# A designed minibinder against a LAGLIDADG homing endonuclease domain: mutations at the interface

## The target site and the starting design

One isoleucine gives this target site its character. It follows directly on an arginine and two lysines, so a greasy side chain sits at the edge of a strongly basic stretch. A binder here has to cover a hydrophobic patch and answer positive charge at the same time. The target is a homing endonuclease LAGLIDADG domain-containing protein from Candidatus Aenigmatarchaeota archaeon, and the sequence shown may be one domain of it.

Target sequence: MREWFYCLIETKGNFYINVGIRNNRIFVQPVFSLSMKKEDIEILKEMKKEIGIGKIVIGKNVSFIVRGIRNLEKFLEKISEKDFITSKKKDFLLWKEAVEIVRDYKHLSKEGFLRICEIRDMMNLKKKRKNYKDKKFFEKLLDKMSARFEDEEKRKKISSSLRITYNMR

Starting binder, a minibinder: MSELDDFDIDPGATLYINLDGEVKDEFPLNAYTWKDLFKEIFKIMKKYRKKFKIKGIYKAELEFPTGDEFEVYLKGNTITLIKIKQ

Predicted complex (target, then binder):
Amino acid sequence: MREWFYCLIETKGNFYINVGIRNNRIFVQPVFSLSMKKEDIEILKEMKKEIGIGKIVIGKNVSFIVRGIRNLEKFLEKISEKDFITSKKKDFLLWKEAVEIVRDYKHLSKEGFLRICEIRDMMNLKKKRKNYKDKKFFEKLLDKMSARFEDEEKRKKISSSLRITYNMR
Amino acid sequence: MSELDDFDIDPGATLYINLDGEVKDEFPLNAYTWKDLFKEIFKIMKKYRKKFKIKGIYKAELEFPTGDEFEVYLKGNTITLIKIKQ
């Protein structure tokens, strides 16, 4: 991978974790994103080509976004903690731990979910949104709910299906 | 219903809205079953089909938390997912 991609990832990259609870079910999604002005789209296209995964989203700005555990694993094959020299190294390591919890399906337990919320609280300390919901919020919400931490064996893998058709009547 | 209606999925799928071959928006979906997933896809794609004045088949992209990707086609009230080779 080109050396200047590592510089862009460290200076402009954003590592974050989306979490939530809906219908008594939890979700966890680690994300990497990198946003630039529209005129810089070719740089992001080259980065996507070199990493081999991710999406380019064209809105007001252009963003290179990596989601999905297999894609995040491929991202981590190309970028590791030794590619960071600034304080972002701490955020990357915390985010990487969350990716590993999701990879191993450990986020599907109360303990694992709350560990991810704890990791998330420790990340991006200067960039917390006004409406940020911390581990304490989610712990209280889980205590009020009969949250279902689903049995993994009940899920069907979608990777074997080539075509699925659904009528919305 | 479909044989998939009652089966769970990994939550956190993302729908990518396209126009003219470009991804214009993204929507994290909070669906835990195939039925709820298709409901969310339909709601979003129907809105953007109207907004973009698409006649006929509207195409989007769907990415699961596993990294699996599908092309999504909306025609009338029918959604077809076709797996993108990894």
């Amino acid at each position: 991978m080109r050396e200047w991609f590592y510089c862009l990832i460290e200076t402009k990259g954003n590592f974050y974790i989306n979490v939530g609870i809906r219908n008594n079910r939890i979700f966890v999604q680690p994300v990497f994103s990198l946003s630039m002005k529209k005129e810089d789209i070719e740089i992001l296209k080259e980065m996507k080509k070199e990493i081999g995964i991710g999406k380019i989203v064209i809105g007001k700005n252009v963003s290179f976004i990596v989601r999905g555990i297999r894609n995040l694993e491929k991202f981590l094959e190309k970028i590791s903690e030794k590619d960071f020299i600034t304080s972002k190294k701490k955020d990357f390591l915390l985010w990487k731990e969350a990716v590993e919890i999701v990879r191993d399906y450990k986020h599907l337990s109360k303990e694992g979910f709350l560990r991810i919320c704890e990791i998330r609280d420790m990340m991006n300390l200067k960039k917390k949104r006004k409406n940020y919901k911390d581990k304490k919020f989610f712990e209280k919400l889980l205590d009020k709910m009969s949250a279902r931490f689903e049995d993994e064996e009940k899920r069907k893998k979608i990777s074997s299906s080539l075509r699925i058709t659904y009528n919305m009547r | 219903m479909s044989e998939l209606d009652d089966f769970d999925i990994d939550p956190g799928a993302t729908l990518y809205i396209n126009l003219d071959g470009e991804v214009k928006d993204e929507f994290p979906l909070n669906a835990y079953t195939w039925k709820d997933l298709f409901k969310e896809i339909f709601k979003i794609m129907k809105k953007y089909r109207k907004k973009f004045k698409i006649k006929g088949i509207y195409k989007a992209e769907l990415e699961f938390p596993t990294g699996d990707e599908f092309e999504v086609y909306l025609k009338g009230n029918t959604i077809t997912l076709i797996k993108i080779k990894q």

The isoleucine is Ile158 of the target, preceded by Arg155, Lys156 and Lys157. Around it lie target strands carrying Lys55, Val57, Ile164 and Tyr166, and a helix and loop carrying Arg67, Arg70 and Asn71. In the starting design, binder residues Trp34, Phe64 and Phe70 cover Ile158, while binder acids pair with the target's basic residues.

All structures and binding effects described here are computed predictions; none has been measured. Each candidate carries its mutations on the best design so far and is compared with that design.

## T14V and K24Y

The first candidate combines T14V and K24Y, both on binder strands. It is level with the starting design by the score, so the start remains the best design so far. Position 14 rests against target Arg67 with either side chain, and position 24 only grazes Val57, Ile58 and Gly59 before and after. Contacts that hardly change plausibly leave the predicted binding unchanged.

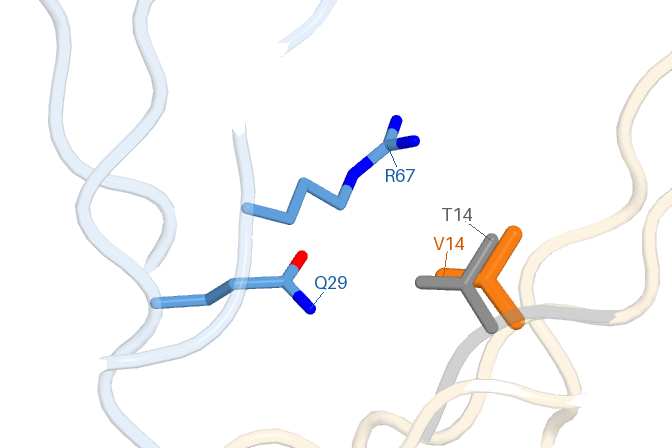
Close-up of T14V with target residues Gln29 and Arg67; the old side chain is gray, the new one orange and the target blue. These views use one predicted model apiece and draw its polar contacts as dashes; some don't hold up in repeat predictions, and the text doesn't count them.

## S2T, P65L and D68K

This candidate joins S2T and P65L, both in loops, to D68K on a strand. It is far inferior by the score, and the starting design stays in place. Before the change, Ser2 touches target Tyr166, Pro65 pairs through its backbone with Ile69, and Asp68 forms a salt bridge with Arg70. The model no longer places the mutated binder with confidence, so its new contacts cannot be read. A likely contributor is D68K, which would set a positive charge against Arg70, but the three mutations are not separated.

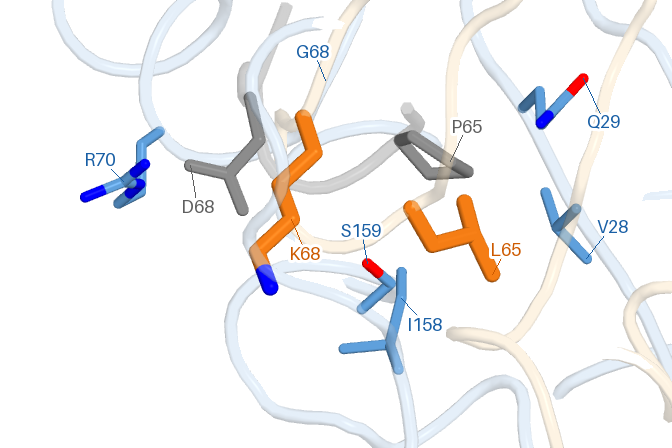
Close-up of P65L and D68K with target residues including Arg70, Ile158 and Ser159.

## S2N and W34Y

Here S2N in the N-terminal loop is paired with W34Y on the binder's first helix. The pair is superior by the score and becomes the best design so far. Asn2 keeps the contact with target Tyr166. Trp34 lies against Ile158 and Ile164; Tyr34 gives up Ile164, stays on Ile158 and adds a side-chain hydrogen bond to that residue's backbone. The gain in predicted binding may come from a ring that covers the isoleucine while its hydroxyl meets a polar backbone group, though S2N could share in it.

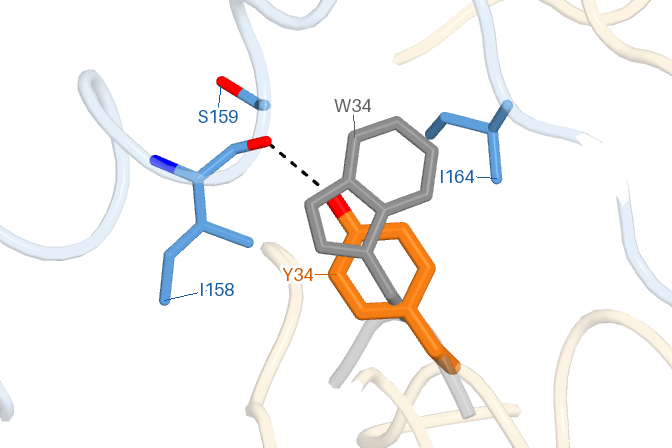
Close-up of W34Y with target residues Ile158, Ser159 and Ile164.

## K24R, F64L and E69D

Three strand mutations, K24R, F64L and E69D, are added to the S2N and W34Y design. By the score the result is superior again, and all three are carried forward. Arg24 touches the target as lightly as Lys24 did. Phe64 only brushes Gly68, whereas Leu64 settles against Ile158 and Ser159. Asp69 keeps the salt bridge that Glu69 makes with Lys55. The clearest new contact is leucine's with Ile158, a match of two aliphatic side chains that may explain the predicted gain, although no candidate tests F64L alone.

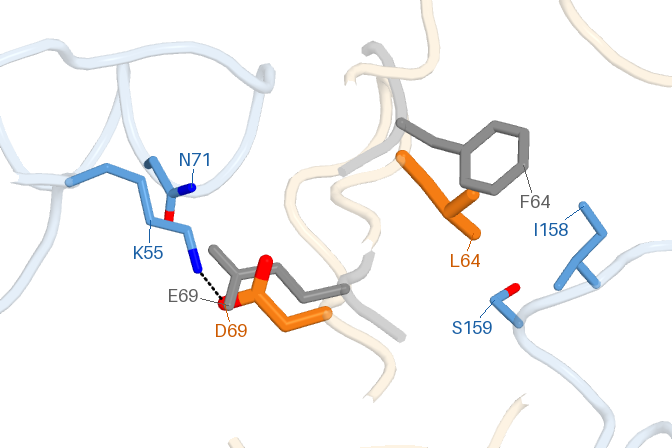
Close-up of F64L and E69D with target residues Lys55, Asn71, Ile158 and Ser159.

## Y32Q and N77K

Two loop mutations, Y32Q and N77K, make up this candidate. It matches the best design so far by the score, so neither is kept. Tyr32 lies against target Arg22 and Arg25. Gln32 still touches Arg25, and its side chain now hydrogen-bonds to the backbone of Arg22. The backbone of residue 32 bonds to Arg25 in both cases, and residue 77 keeps its backbone pairing with Met168. Glutamine seems to trade aromatic contact for polar contact at no predicted cost.

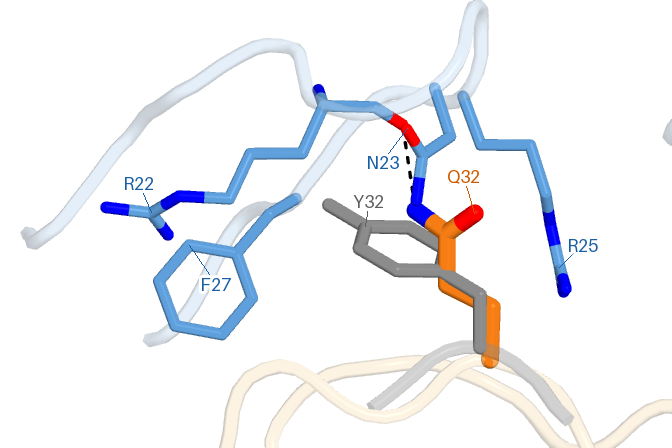
Close-up of Y32Q with target residues Arg22, Asn23, Arg25 and Phe27.

## I9K and K83A

I9K, in a loop, comes with K83A on the last strand. The candidate is far inferior by the score and is set aside. Ile9 rests against target Ile158, but Lys9 merely grazes Asn18 and Phe27. Ala83 keeps the backbone pairing with Leu162 but loses the lysine side chain's hydrogen bond to the backbone of Ser159. The whole binder also shifts, and Phe7 loses Lys156. A charged lysine is probably a poor replacement for isoleucine beside Ile158, but the predicted loss belongs to the pair.

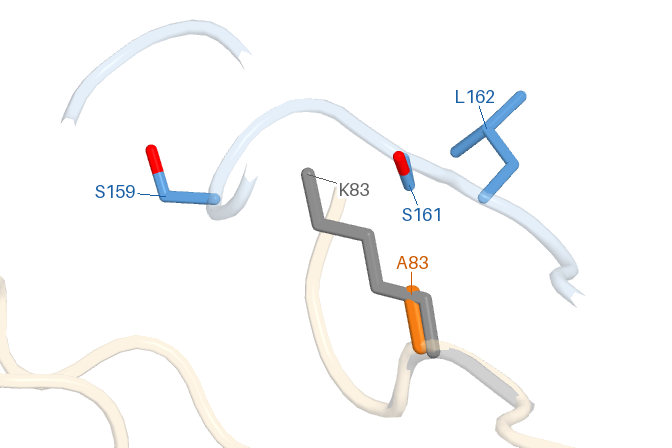
Close-up of K83A with target residues Ser159, Ser161 and Leu162.

## Y16F and E63L

Y16F and E63L sit on neighboring binder strands. Together they are neither superior nor inferior by the score, and the best design so far is unchanged. Phe16 still covers Lys55 and Val57 but loses tyrosine's hydrogen bond to Arg67. Leu63 still lies against Arg67 but loses glutamate's hydrogen bond to Asn71. The retained packing perhaps offsets the lost polar contacts in the prediction.

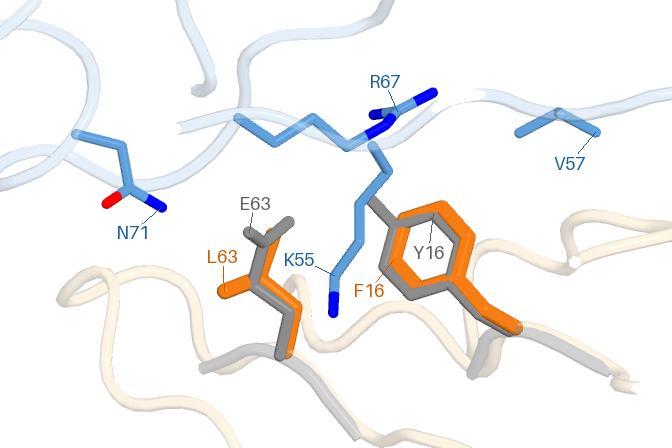
Close-up of Y16F and E63L with target residues Lys55, Val57, Arg67 and Asn71.

## D25I and Y34D

This candidate carries D25I on a strand and Y34D on the first helix. It proves far inferior by the score, and neither mutation is retained. Asp25 has only slight contact with Val57, while Tyr34 covers Lys156 and Ile158 and hydrogen-bonds to the backbone of both. With the mutations, the model gives no reliable placement of the binder. Aspartate is too small and too polar to replace the ring over Ile158, which makes Y34D the likelier source of the predicted loss, though the pair leaves this unproven.

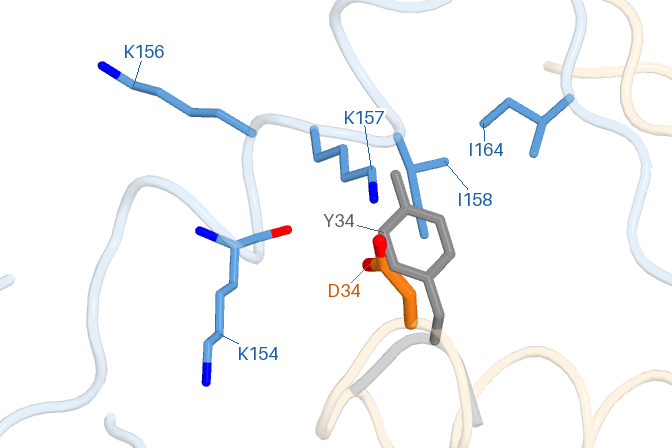
Close-up of Y34D with target residues including Lys156, Lys157, Ile158 and Ile164.

## N2L and D25V

N2L in the N-terminal loop is tested with D25V. The candidate is inferior by the score, and the best design so far stands. Asn2 touches target Tyr166, but Leu2 holds no lasting contact with the target. Val25 grazes Ile58 instead of Val57, and Glu63 loses its packing against Arg67. The lost contact at position 2 may account for part of the predicted decline.

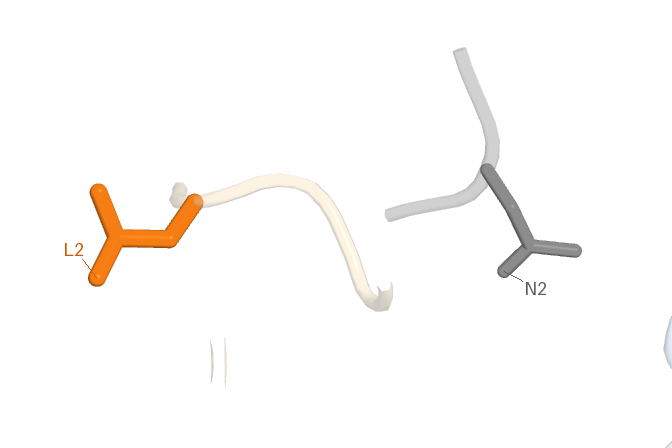
Close-up of N2L, with the old binder laid onto the new pose; no target residue is close enough to be drawn.

## L4K, K35R and F38Y

L4K lies in the N-terminal loop, and K35R and F38Y on the first helix. This candidate ties with the best design so far by the score, and none of the three is adopted. Leu4 lies against target Lys156, a contact Lys4 does not hold, as like charges might suggest. Arg35 touches Tyr166 as faintly as Lys35 did. Tyr38 keeps Tyr166 and adds Ile164, while Tyr34 loses its contacts with Lys156. Gains and losses appear to balance in the prediction.

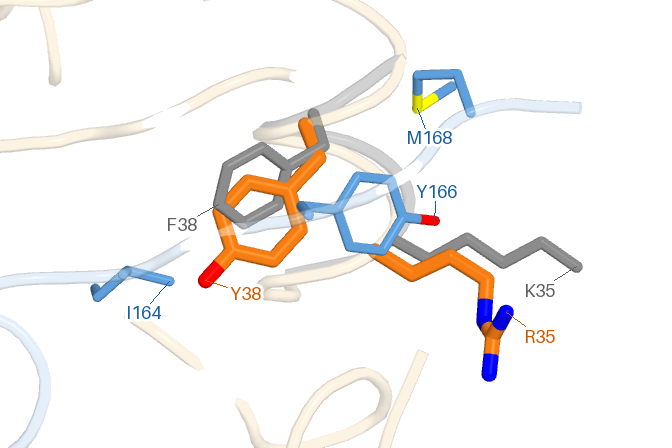
Close-up of F38Y and K35R with target residues Ile164, Tyr166 and Met168.

## Y16F and L81H

Y16F returns, now beside L81H on the last strand. The candidate is far inferior by the score and is not carried forward. Phe16 again loses only the hydrogen bond to Arg67. His81 keeps both the backbone pairing and the packing with Ile164, yet Tyr34 moves off the backbone of Ile158 and toward Ile164 and Tyr166. Histidine's polarity may suit Ile164 less well than leucine, but the contacts do not fully explain so large a predicted loss.

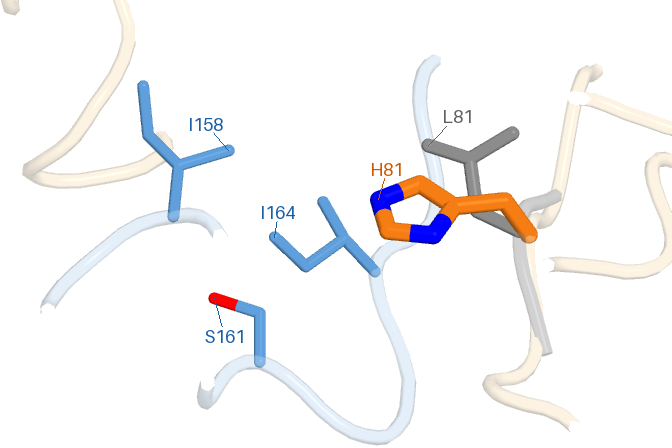
Close-up of L81H with target residues Ile158, Ser161 and Ile164.

## V23I and F70Y

V23I and F70Y fall on two binder strands. The pair is superior by the score and becomes the best design so far. Ile23 keeps Val57 and the backbone pairing with Ile58, and adds contact with Lys55. Phe70 rests on Ile158 alone; Tyr70 also reaches Ser161 and hydrogen-bonds to the backbone of both residues. The added hydroxyl offers a plausible reason for the predicted gain, with the larger aliphatic side chain at position 23 possibly helping.

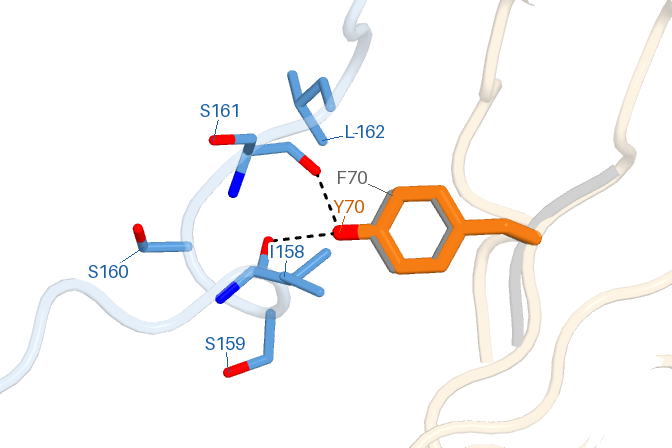
Close-up of F70Y with target residues including Ile158, Ser159 and Ser161.

## Y32Q and N77K, on the new background

Y32Q and N77K are tried once more, now alongside Ile23 and Tyr70. The score again shows no real difference, and the best design so far is retained. Gln32 hydrogen-bonds to Asn23 and to the backbone of Arg22, and Lys77 gains contact with Met168 and the backbone of Arg169. Tyr70, however, loses its packing against Ile158. That loss may cancel the new polar contacts in the prediction.

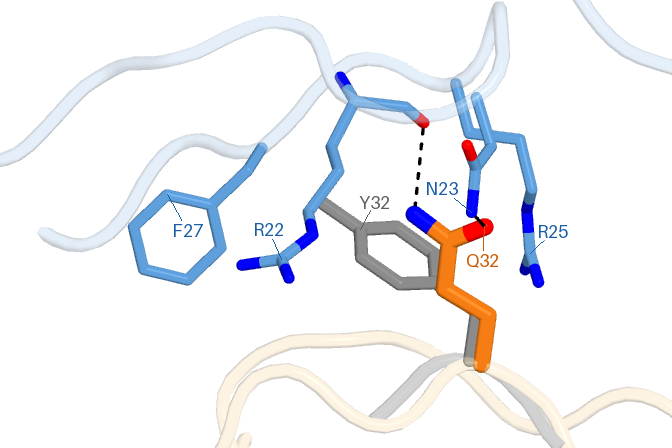
Close-up of Y32Q with target residues Arg22, Asn23, Arg25 and Phe27.

## I23Y and F38W

I23Y on a strand and F38W on the first helix both enlarge a side chain. The candidate is inferior by the score and is dropped. Tyr23 keeps the contacts of Ile23 and adds Ile56, and Trp38 holds Ile164 and Tyr166 as Phe38 does. Only Asp68's touch on Ser159 disappears. The contacts therefore do not explain the predicted decline; crowding by the bulkier rings is one possibility.

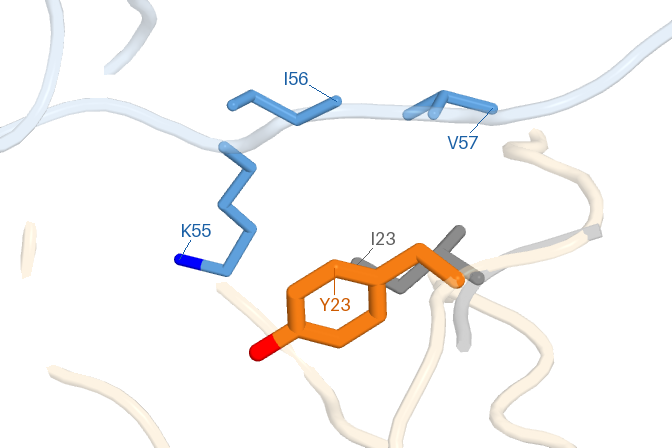
Close-up of I23Y with target residues Lys55, Ile56 and Val57.

## F38N, E63A and Y70F

F38N, E63A and Y70F change one helix position and two strand positions. By the score this candidate is far inferior, and the best design so far holds. Asn38 loses Ile164, Ala63 makes no stable contact where Glu63 met Lys55, Arg67 and Asn71, and Phe70 only skims Ser161. The shared loss of side-chain contact probably underlies the predicted drop, but no single mutation can be blamed.

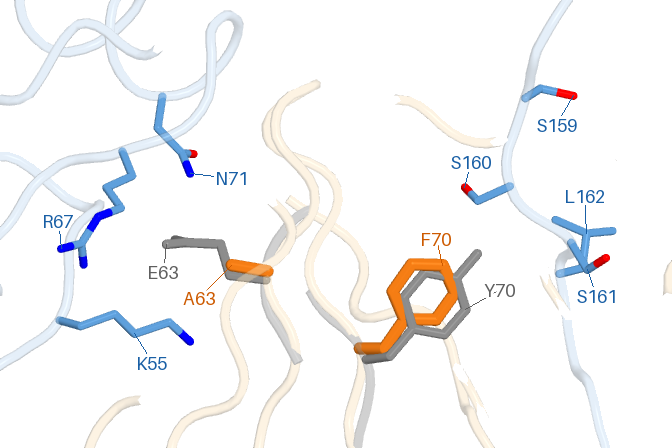
Close-up of Y70F and E63A with target residues including Lys55, Arg67, Asn71 and Ser161.

## R24I, D25S and L81V

R24I, D25S and L81V all lie on strands. The candidate is on a par with the best design so far by the score, which is therefore left as it was. Positions 24 and 25 remain at the margin of the interface. Val81 keeps the backbone pairing with Ile164 but loses leucine's side-chain packing. Valine is still aliphatic, which may be why the prediction tolerates it.

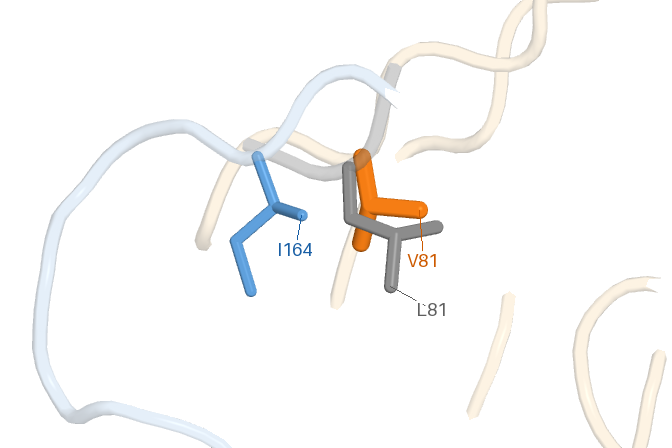
Close-up of L81V with target residue Ile164.

## The best design overall

The best design overall is the candidate that introduced V23I and F70Y. It also carries S2N, W34Y, K24R, F64L and E69D, and is far superior to the starting design by the score, as a prediction.

Final binder: MNELDDFDIDPGATLYINLDGEIRDEFPLNAYTYKDLFKEIFKIMKKYRKKFKIKGIYKAELELPTGDDYEVYLKGNTITLIKIKQ

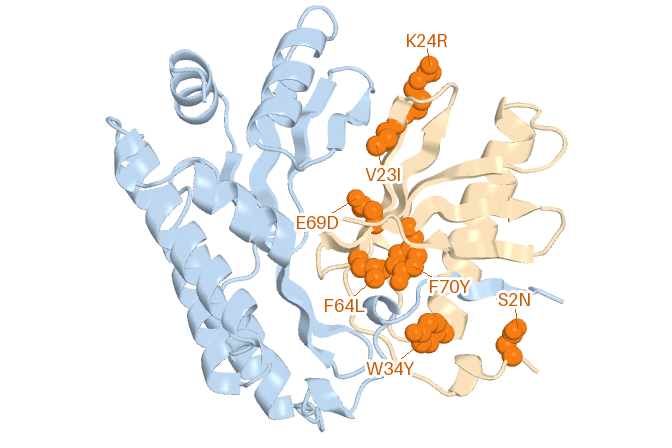
The whole final complex, with the target in pale blue, the binder in pale orange and the side chains that differ from the start as orange spheres.

## What this target wants from a binder

The predictions favor a binder that closes over Ile158 with side chains that are mostly greasy but can also satisfy nearby backbone. Tyrosine at positions 34 and 70 fits that description, and leucine at 64 and isoleucine at 9 add aliphatic cover. Aspartate at 34 and lysine at 9 appear only in far inferior candidates, each with a partner mutation.

Against Ile164 and Tyr166, position 38 favors an aromatic side chain: tyrosine is tolerated, while tryptophan and asparagine appear in inferior company. Position 81 favors an aliphatic one, leucine or valine rather than histidine. At position 23, isoleucine suits Val57 and the length of Lys55 better than tyrosine seems to, with the same caution about paired mutations.

The basic residues call for acids. Asp68 facing Arg70, and Asp69 and Glu61 facing Lys55, are worth keeping, and a lysine at 68 is best avoided. Glu63 is less clear, since leucine is tolerated there but alanine belongs to a far inferior trio. Asparagine at position 2 looks preferable to leucine. Positions 24, 32 and 77 accept varied side chains at little predicted cost, so they offer room for change rather than a route to stronger predicted binding.